# Side-chain swaps in a minibinder for ribonuclease VapC

The target was ribonuclease VapC from Methylobacterium.

Target sequence: MFVDTSALVAILTAGAERPTLLSRLDGAVDPLTSGLAVFETAVAVARKTAMSVADAEAQVAEFIRVVGLRIVPVAEAETALALAAHARYGKGRHPARLNLGDCFAYACARMHGVPLLYVGDDFSQTDIRSALG

Starting binder sequence: MNEQLENLLEMIEINAKEIKEYNKEIKKSGDKELKKEGKEFFEEAEEFIKEVKKIMKNGDNMTDDDIEKVQKLWSEFLRIYLSMYKLVKEIRRK

The two are predicted to dock like this:
């Protein structure tokens, strides 16, 4: 599976869906994420807690080590898929209203042929498969 | 009290509840080394909870120093949470 920023934030900030997300991650073989998702997660955690970005980054890094998330590259192929996702599902183009981070999470999940682990409604109106079922 | 501080205190409380559940699961495992590690983490968590409770007694009179203490305690508490989660994950794999 590819782990979206929304799932990482819910886990690290004790969101209501954390127990479900962690249970699903326990069964995962080779769970993935990206540097963009890490960046977005650290910024969101820092904002929610008023802690420094450096401290939030350390918390994200620790979680990555504990779960064994593999950070996959975001390069030209992922960018092409993210642009296609934006054209189809993007903010201002579709009710899904995928933003920049969403489009790249979508692209990475499609590139690796894996479901996406996420919370909220953004991806539910797309054709991406949810890791929660 | 500001929204960010309220968020931190709620997150600490939720983590404290889950750490108690993790401690119960670790103690039931029968794995002597995991139980020793879990006990050490749990005792560290209990000390942090005591410190949070002291700060919370100030209520609306909390200072900027108190807020910084809560932020630091949250960082340490999350580290302990993830360490105990790792032990529970190891137990569940057996």
């Amino acid at each position: 599976m590819f782990v979206d920023t929304s799932a990482l934030v819910a886990i690290l900030t004790a969101g209501a869906e954390r127990p479900t997300l962690l249970s699903r991650l326990d069964g995962a073989v080779d769970p993935l994420t990206s540097g963009l998702a890490v960046f977005e997660t650290a910024v969101a955690v820092a904002r929610k807690t008023a802690m420094s970005v450096a401290d939030a980054e350390a918390q994200v890094a620790e979680f990555i080590r504990v779960v064994g998330l593999r950070i996959v590259p975001v390069a030209e192929a992922e960018t092409a898929l993210a642009l296609a996702a934006h054209a189809r599902y993007g903010k201002g183009r579709h009710p899904a209203r995928l933003n920049l981070g969403d489009c790249f999470a979508y692209a990475c999940a499609r590139m690796h042929g894996v479901p996406l682990l996420y919370v909220g409604d953004d991806f539910s109106q797309t054709d991406i498969r949810s890791a929660l079922g | 009290m500001n929204e960010q501080l309220e968020n931190l205190l709620e997150m600490i409380e939720i983590n404290a509840k889950e750490i108690k559940e993790y401690n119960k699961e670790i103690k039931k495992s029968g794995d002597k080394e995991l139980k020793k590690e879990g006990k050490e983490f749990f005792e560290e968590a209990e000390e942090f909870i005591k410190e949070v409770k002291k700060i919370m007694k100030n209520g609306d009179n909390m200072t900027d120093d108190d807020i910084e203490k809560v932020q630091k305690l949250w960082s340490e508490f999350l580290r302990i949470y993830l360490s105990m989660y790792k032990l529970v994950k190891e137990i569940r794999r057996k």

All structures and binding outcomes here were computed, and none was measured.

## L8H + Y85F

In the binder's first helix, L8 rested on the target's T49. In its third, Y85 lay against the target's L22, D26 and V66 and hydrogen-bonded to D26. The variant was predicted to bind less strongly than the starting sequence, which remained the working design. H8 added a hydrogen bond to the T49 backbone, but F85 kept only L22. Losing the hydroxyl that reached D26 may have contributed.

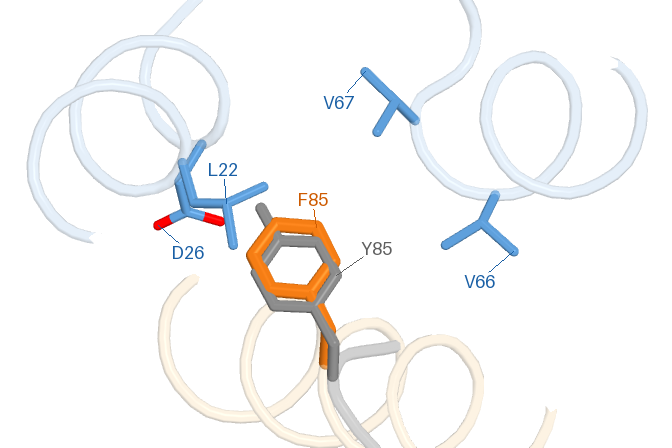
Y85F near the target's L22, D26 and V66, with the old side chain gray, the new one orange and target residues blue. Only one of the repeated predictions is pictured each time, with dashes for its possible hydrogen bonds; the text goes by what most predictions agree on, which may be fewer bonds.

## M11V + L82Y

Binder M11, in helix 1, spanned the target's T13, A14 and T49, while L82, in helix 3, met its E62 and F63. With these swaps, the predicted interaction was severely undermined. The binder could not be placed reliably, so any explanation is tentative: valine may have been too short, or tyrosine too bulky.

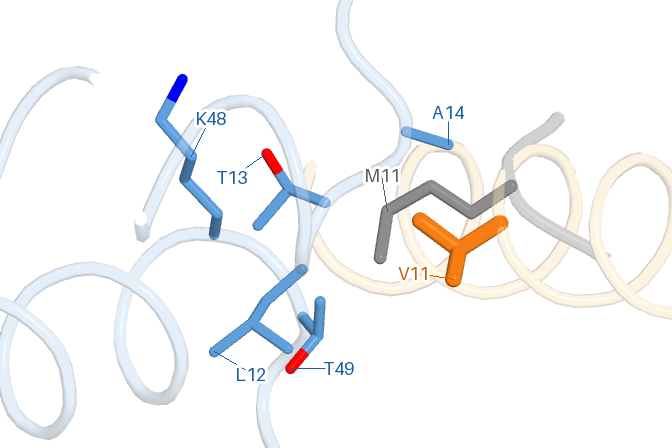
M11V beside the target's T13, A14 and T49.

## L8Y + R92M

L8 touched the target's T49, and R92, near the binder's C-terminus, formed a salt bridge with its D26. There was reason to expect weaker binding from this pair. Y8 stayed on T49 and hydrogen-bonded to its backbone, but uncharged M92 found no lasting partner. The missing salt bridge was a plausible cost, as were contacts lost by binder Q4 and N7.

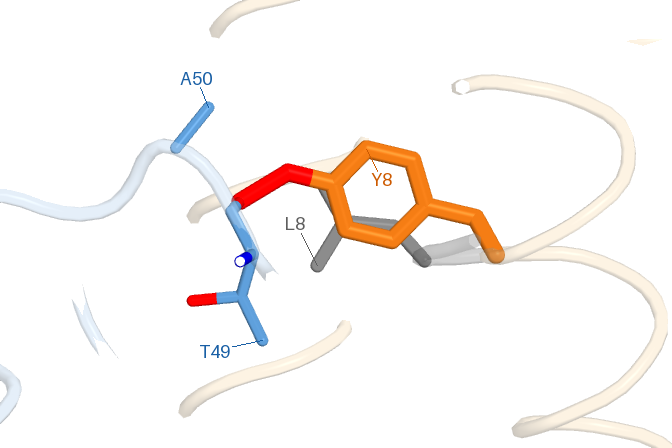
L8Y beside the target's T49 and A50.

## R79S + L82I

In helix 3, R79 had no consistent contact, and L82 sat against the target's E62 and F63. These swaps presumably made the binder superior to the working design, and both were carried forward. I82 kept the same partners, and S79 grazed the target's Q59. Binder W74, S75 and Y85 gained contacts with T49, Q59 and F63, respectively. The helix may have seated better, though neither swap could be credited alone.

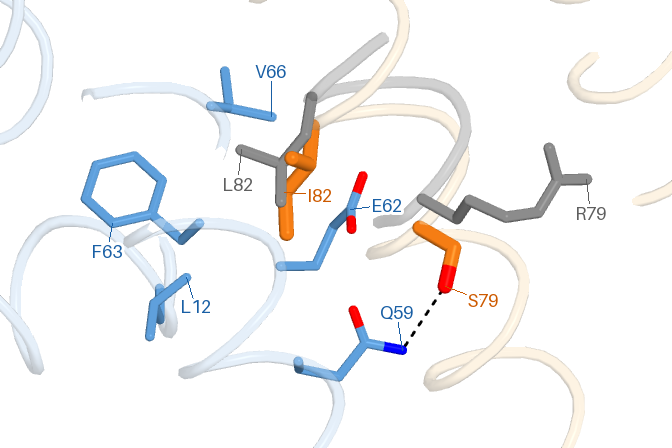
L82I and R79S facing the target's Q59, E62 and F63.

## Y22H + S79L

Binder Y22, in helix 1, only brushed the target's L22, as S79 did its Q59. The model suggested that this pair left affinity lower than before. H22 made no regular contact, while L79 settled against Q59. These small changes did not explain the decline.

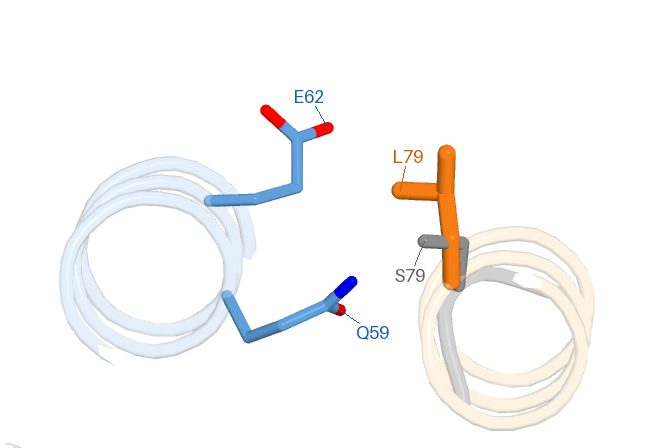
S79L near the target's Q59 and E62.

## W74M + I82Y

In helix 3, W74 leaned on the target's T49, and I82 on its E62 and F63. Applied to the working design, the swaps strongly disfavored predicted binding. M74 lost T49, Y82 traded E62 for the target's L12, and binder Y85 lost F63. Tyrosine at 82 had now appeared in two large setbacks, suggesting that its ring fitted poorly, although it was never tried alone.

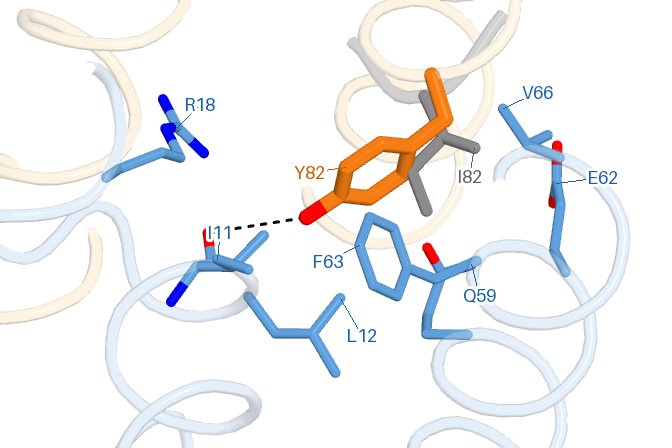
I82Y among the target's L12, E62 and F63.

## Y22Q + Y81D

Binder Y22 skimmed the target's L22, while Y81, in helix 3, lay along its R18 and hydrogen-bonded to it. The variant was predicted to bind far less strongly than the working design. No dependable binding arrangement emerged. Aspartate could in principle pair with arginine, but it probably lacked the reach and broad surface of the ring.

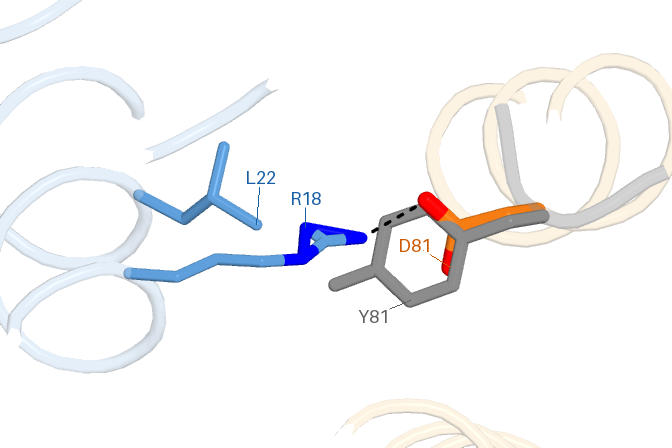
Y81D near the target's R18 and L22.

## I14Q + E18K

In helix 1, I14 covered the target's A14, and E18 formed a salt bridge with its R18. These swaps undermined the modelled interaction. Q14 still reached A14, but K18 hardly met R18, and binder Y81 lost its hydrogen bond to that arginine. Placing a positive charge beside another was the likeliest problem.

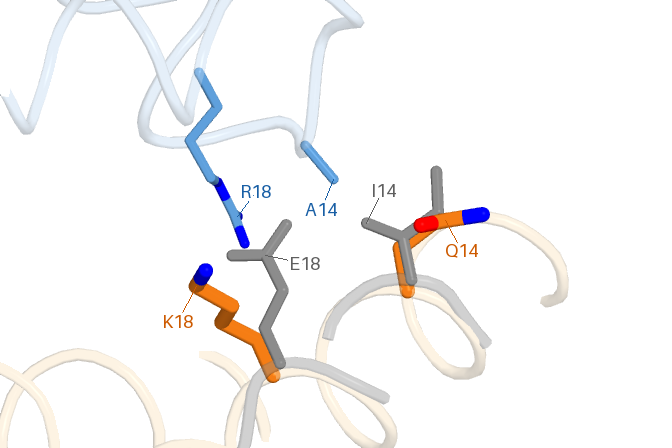
I14Q and E18K opposite the target's A14 and R18.

## L8M + R92Y

Binder L8 rested on the target's T49, and R92 paired with its D26. Binding was expected to be weaker with these swaps. M8 preserved the T49 contact, whereas Y92 held nothing consistently. This again pointed to the salt bridge, though both replacements of R92 came with a swap at position 8.

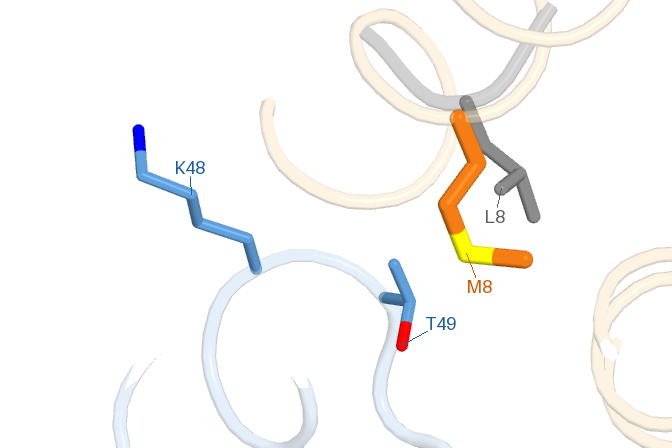
L8M beside the target's K48 and T49.

## Q4W + W74K

Near the binder's N-terminus, Q4 hydrogen-bonded to the backbone of the target's R47, while W74 lay on its T49. The pair presumably made the binder far inferior to the working design. W4 gave up that bond and touched the target's A50. K74 kept T49 and bonded to its backbone, but binder M11 lost A14. Lysine may have been unwelcome near the target's positive R47 and K48.

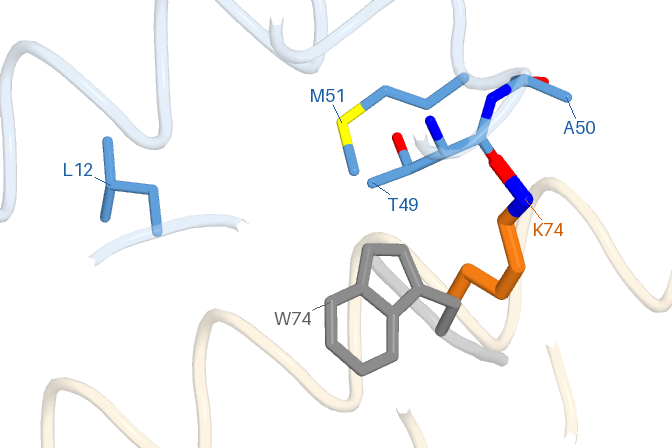
W74K near the target's T49, A50 and M51.

## Q4N + I14F

Binder Q4 reached the target's R47 backbone, and I14 covered its A14. The model put affinity much lower after these swaps. N4, shorter by one carbon, no longer held the target, while F14 remained on A14. Lost reach or a crowded ring could have mattered, but the contacts did not account for so large a drop.

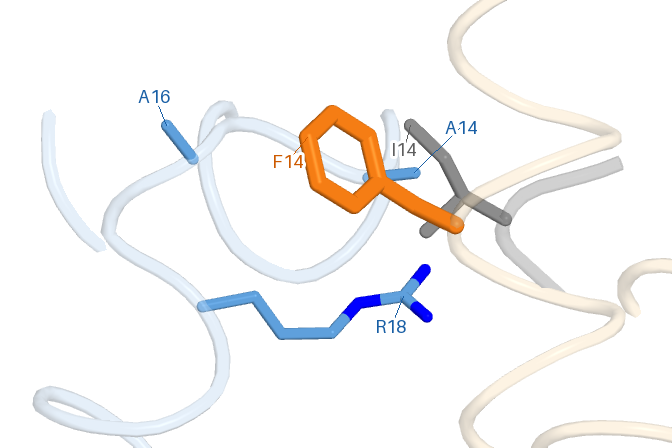
I14F near the target's A14 and R18.

## W74H + Y81W

Binder W74 touched the target's T49, and Y81 engaged only its R18, through contact and a hydrogen bond. Applied to the working design, these swaps strongly favored predicted binding, and both were kept. H74 retained T49. W81 gave up the hydrogen bond but spread across the target's I11, R18, L22 and F63. Binder L78 also gained L12, and E18 fitted against R18. The larger indole ring probably filled a mostly hydrophobic patch, although H74 may have shared the credit.

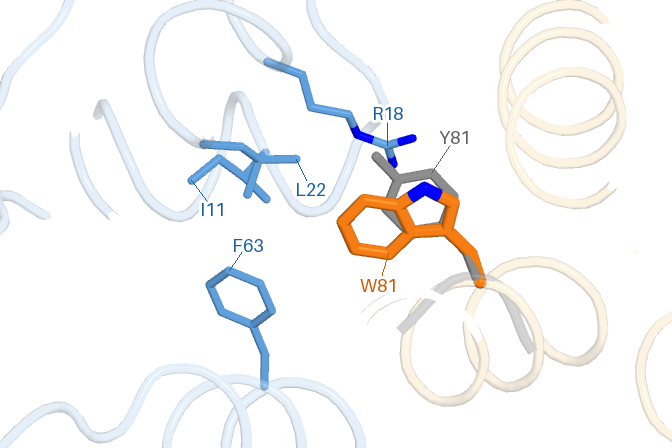
Y81W among the target's I11, R18, L22 and F63.

## L8I + I14T

In helix 1, L8 and I14 met the target's T49 and A14, respectively. The variant was computed to bind less strongly than the new working design. Both replacements kept their partners, but binder M11 shifted from T49 to the target's K48. Isoleucine's branching close to the backbone may have disturbed the local fit.

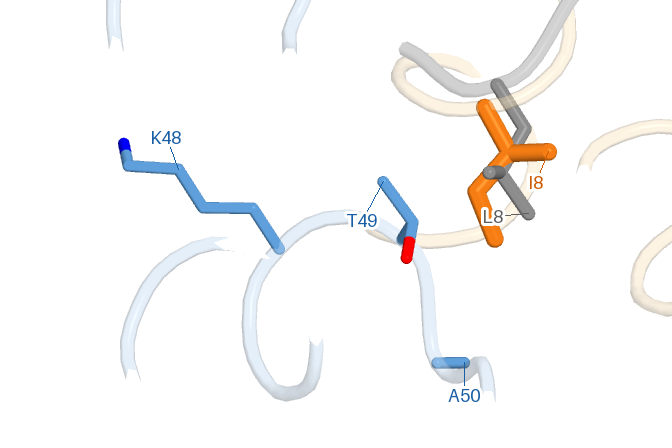
L8I beside the target's K48, T49 and A50.

## F41L + K57D

F41 and K57 belonged to the binder's second helix, and neither had a lasting contact with the target. The predicted interaction was essentially undisturbed, and the swaps were not adopted. L41 and D57 also stayed out of the interface, which probably explained the tolerance.

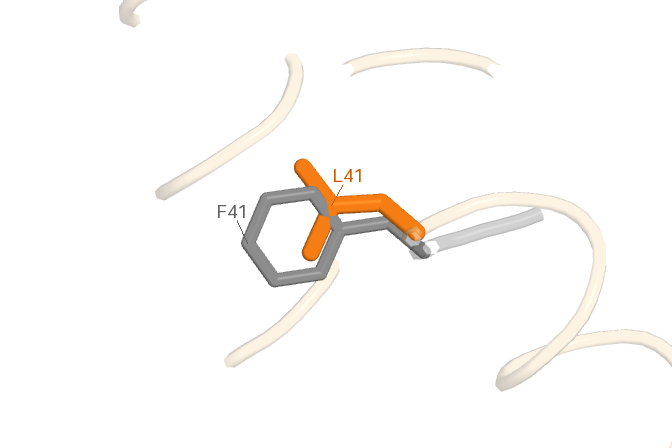
F41L, with no target residue close enough to be drawn.

## M11Q + W81Y

Binder M11 bridged the target's T13, A14 and T49, while W81 covered its I11, R18, L22 and F63. There was reason to expect these swaps to weaken binding. Q11 lost T49, and Y81 regained its hydrogen bond but touched only R18. Binder K89 also lost a salt bridge to the target's D26. The result supported the value of nonpolar coverage, without separating the two positions.

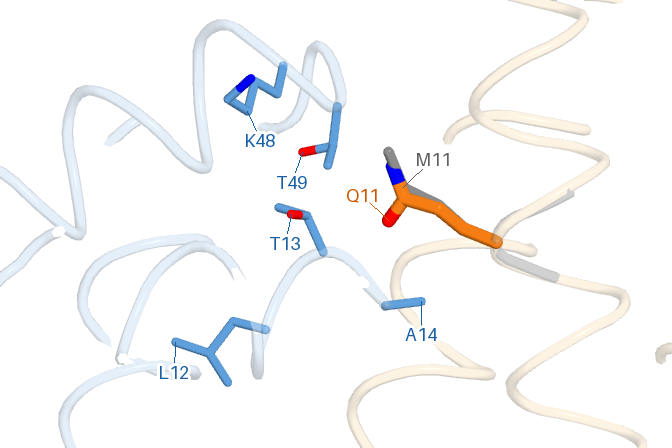
M11Q beside the target's T13, A14 and T49.

## I14T + E18D

I14 lay on the target's A14, and binder E18 both pressed against its R18 and formed a salt bridge with it. This pair presumably left binding on par with the working design, which stayed unchanged. T14 kept A14, and the shorter D18 kept the salt bridge, suggesting that charge mattered more than length. The tolerance of T14 here also made L8I the likelier liability in the earlier pairing.

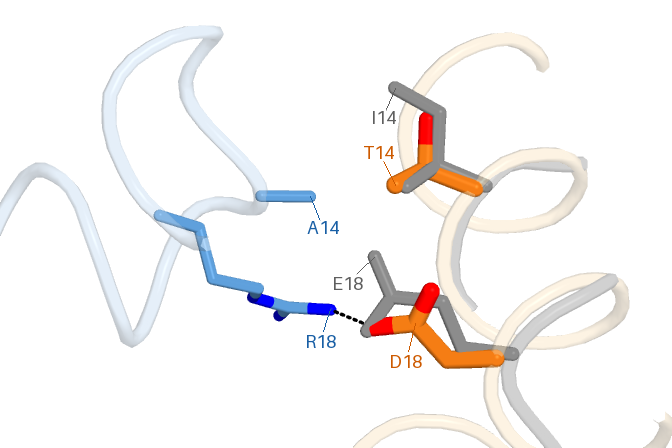
I14T and E18D opposite the target's A14 and R18.

## S75A + K89R

In helix 3, S75 hydrogen-bonded to the target's Q59 through both backbone and side chain, while K89 paired with its D26 and touched V66. The model suggested that affinity stayed about where it was, and neither swap was kept. A75 retained the backbone bond. R89 preserved the salt bridge and bonded to the backbone of the target's V66 and V67. The serine hydroxyl seemed dispensable, unless those new bonds offset its loss.

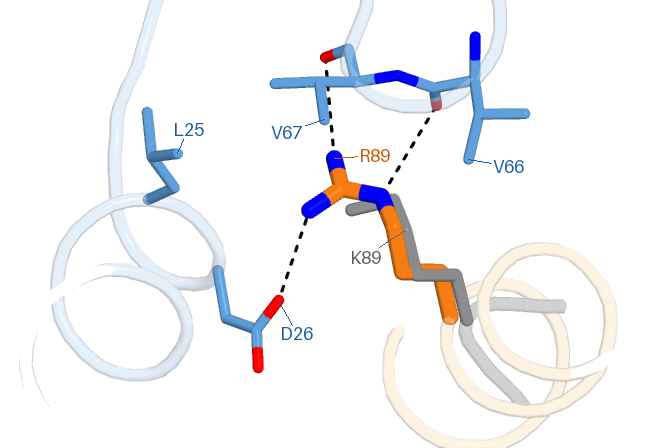
K89R near the target's D26, V66 and V67.

## The final design

The best design carried W74H + R79S + Y81W + L82I, all in helix 3. It was predicted to bind far better than the start, with a confidently modelled interface.

Final binder sequence: MNEQLENLLEMIEINAKEIKEYNKEIKKSGDKELKKEGKEFFEEAEEFIKEVKKIMKNGDNMTDDDIEKVQKLHSEFLSIWISMYKLVKEIRRK

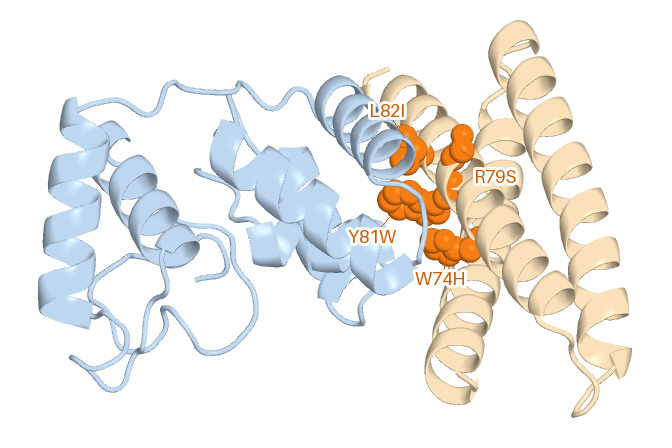
The final complex, with the target pale blue, the binder pale orange and side chains that differ from the start as orange spheres.

## What the target wants from a binder

The predictions favored a nonpolar center on helix 3: tryptophan at 81 over the target's I11, R18, L22 and F63, leucine at 78 against L12 and Q59, and compact isoleucine at 82 against Q59, E62 and F63. Histidine at 74 and serine at 79 accompanied the gains. Toward the C-terminus, the target's D26 was best met by tyrosine at 85, lysine or arginine at 89, and arginine at 92.

On helix 1, they favored leucine at 8 and methionine at 11 against the target's T49, isoleucine or threonine at 14 over A14, and an acid at 18 facing R18, which binder N15 also hydrogen-bonded.

The largest predicted losses included tyrosine at 82, aspartate at 81, valine at 11, phenylalanine at 14, methionine or lysine at 74, and replacements of Q4. Lysine at 18 and neutral residues at 92 also looked worth avoiding. Because every variant carried two swaps, these preferences for single positions remained inferences.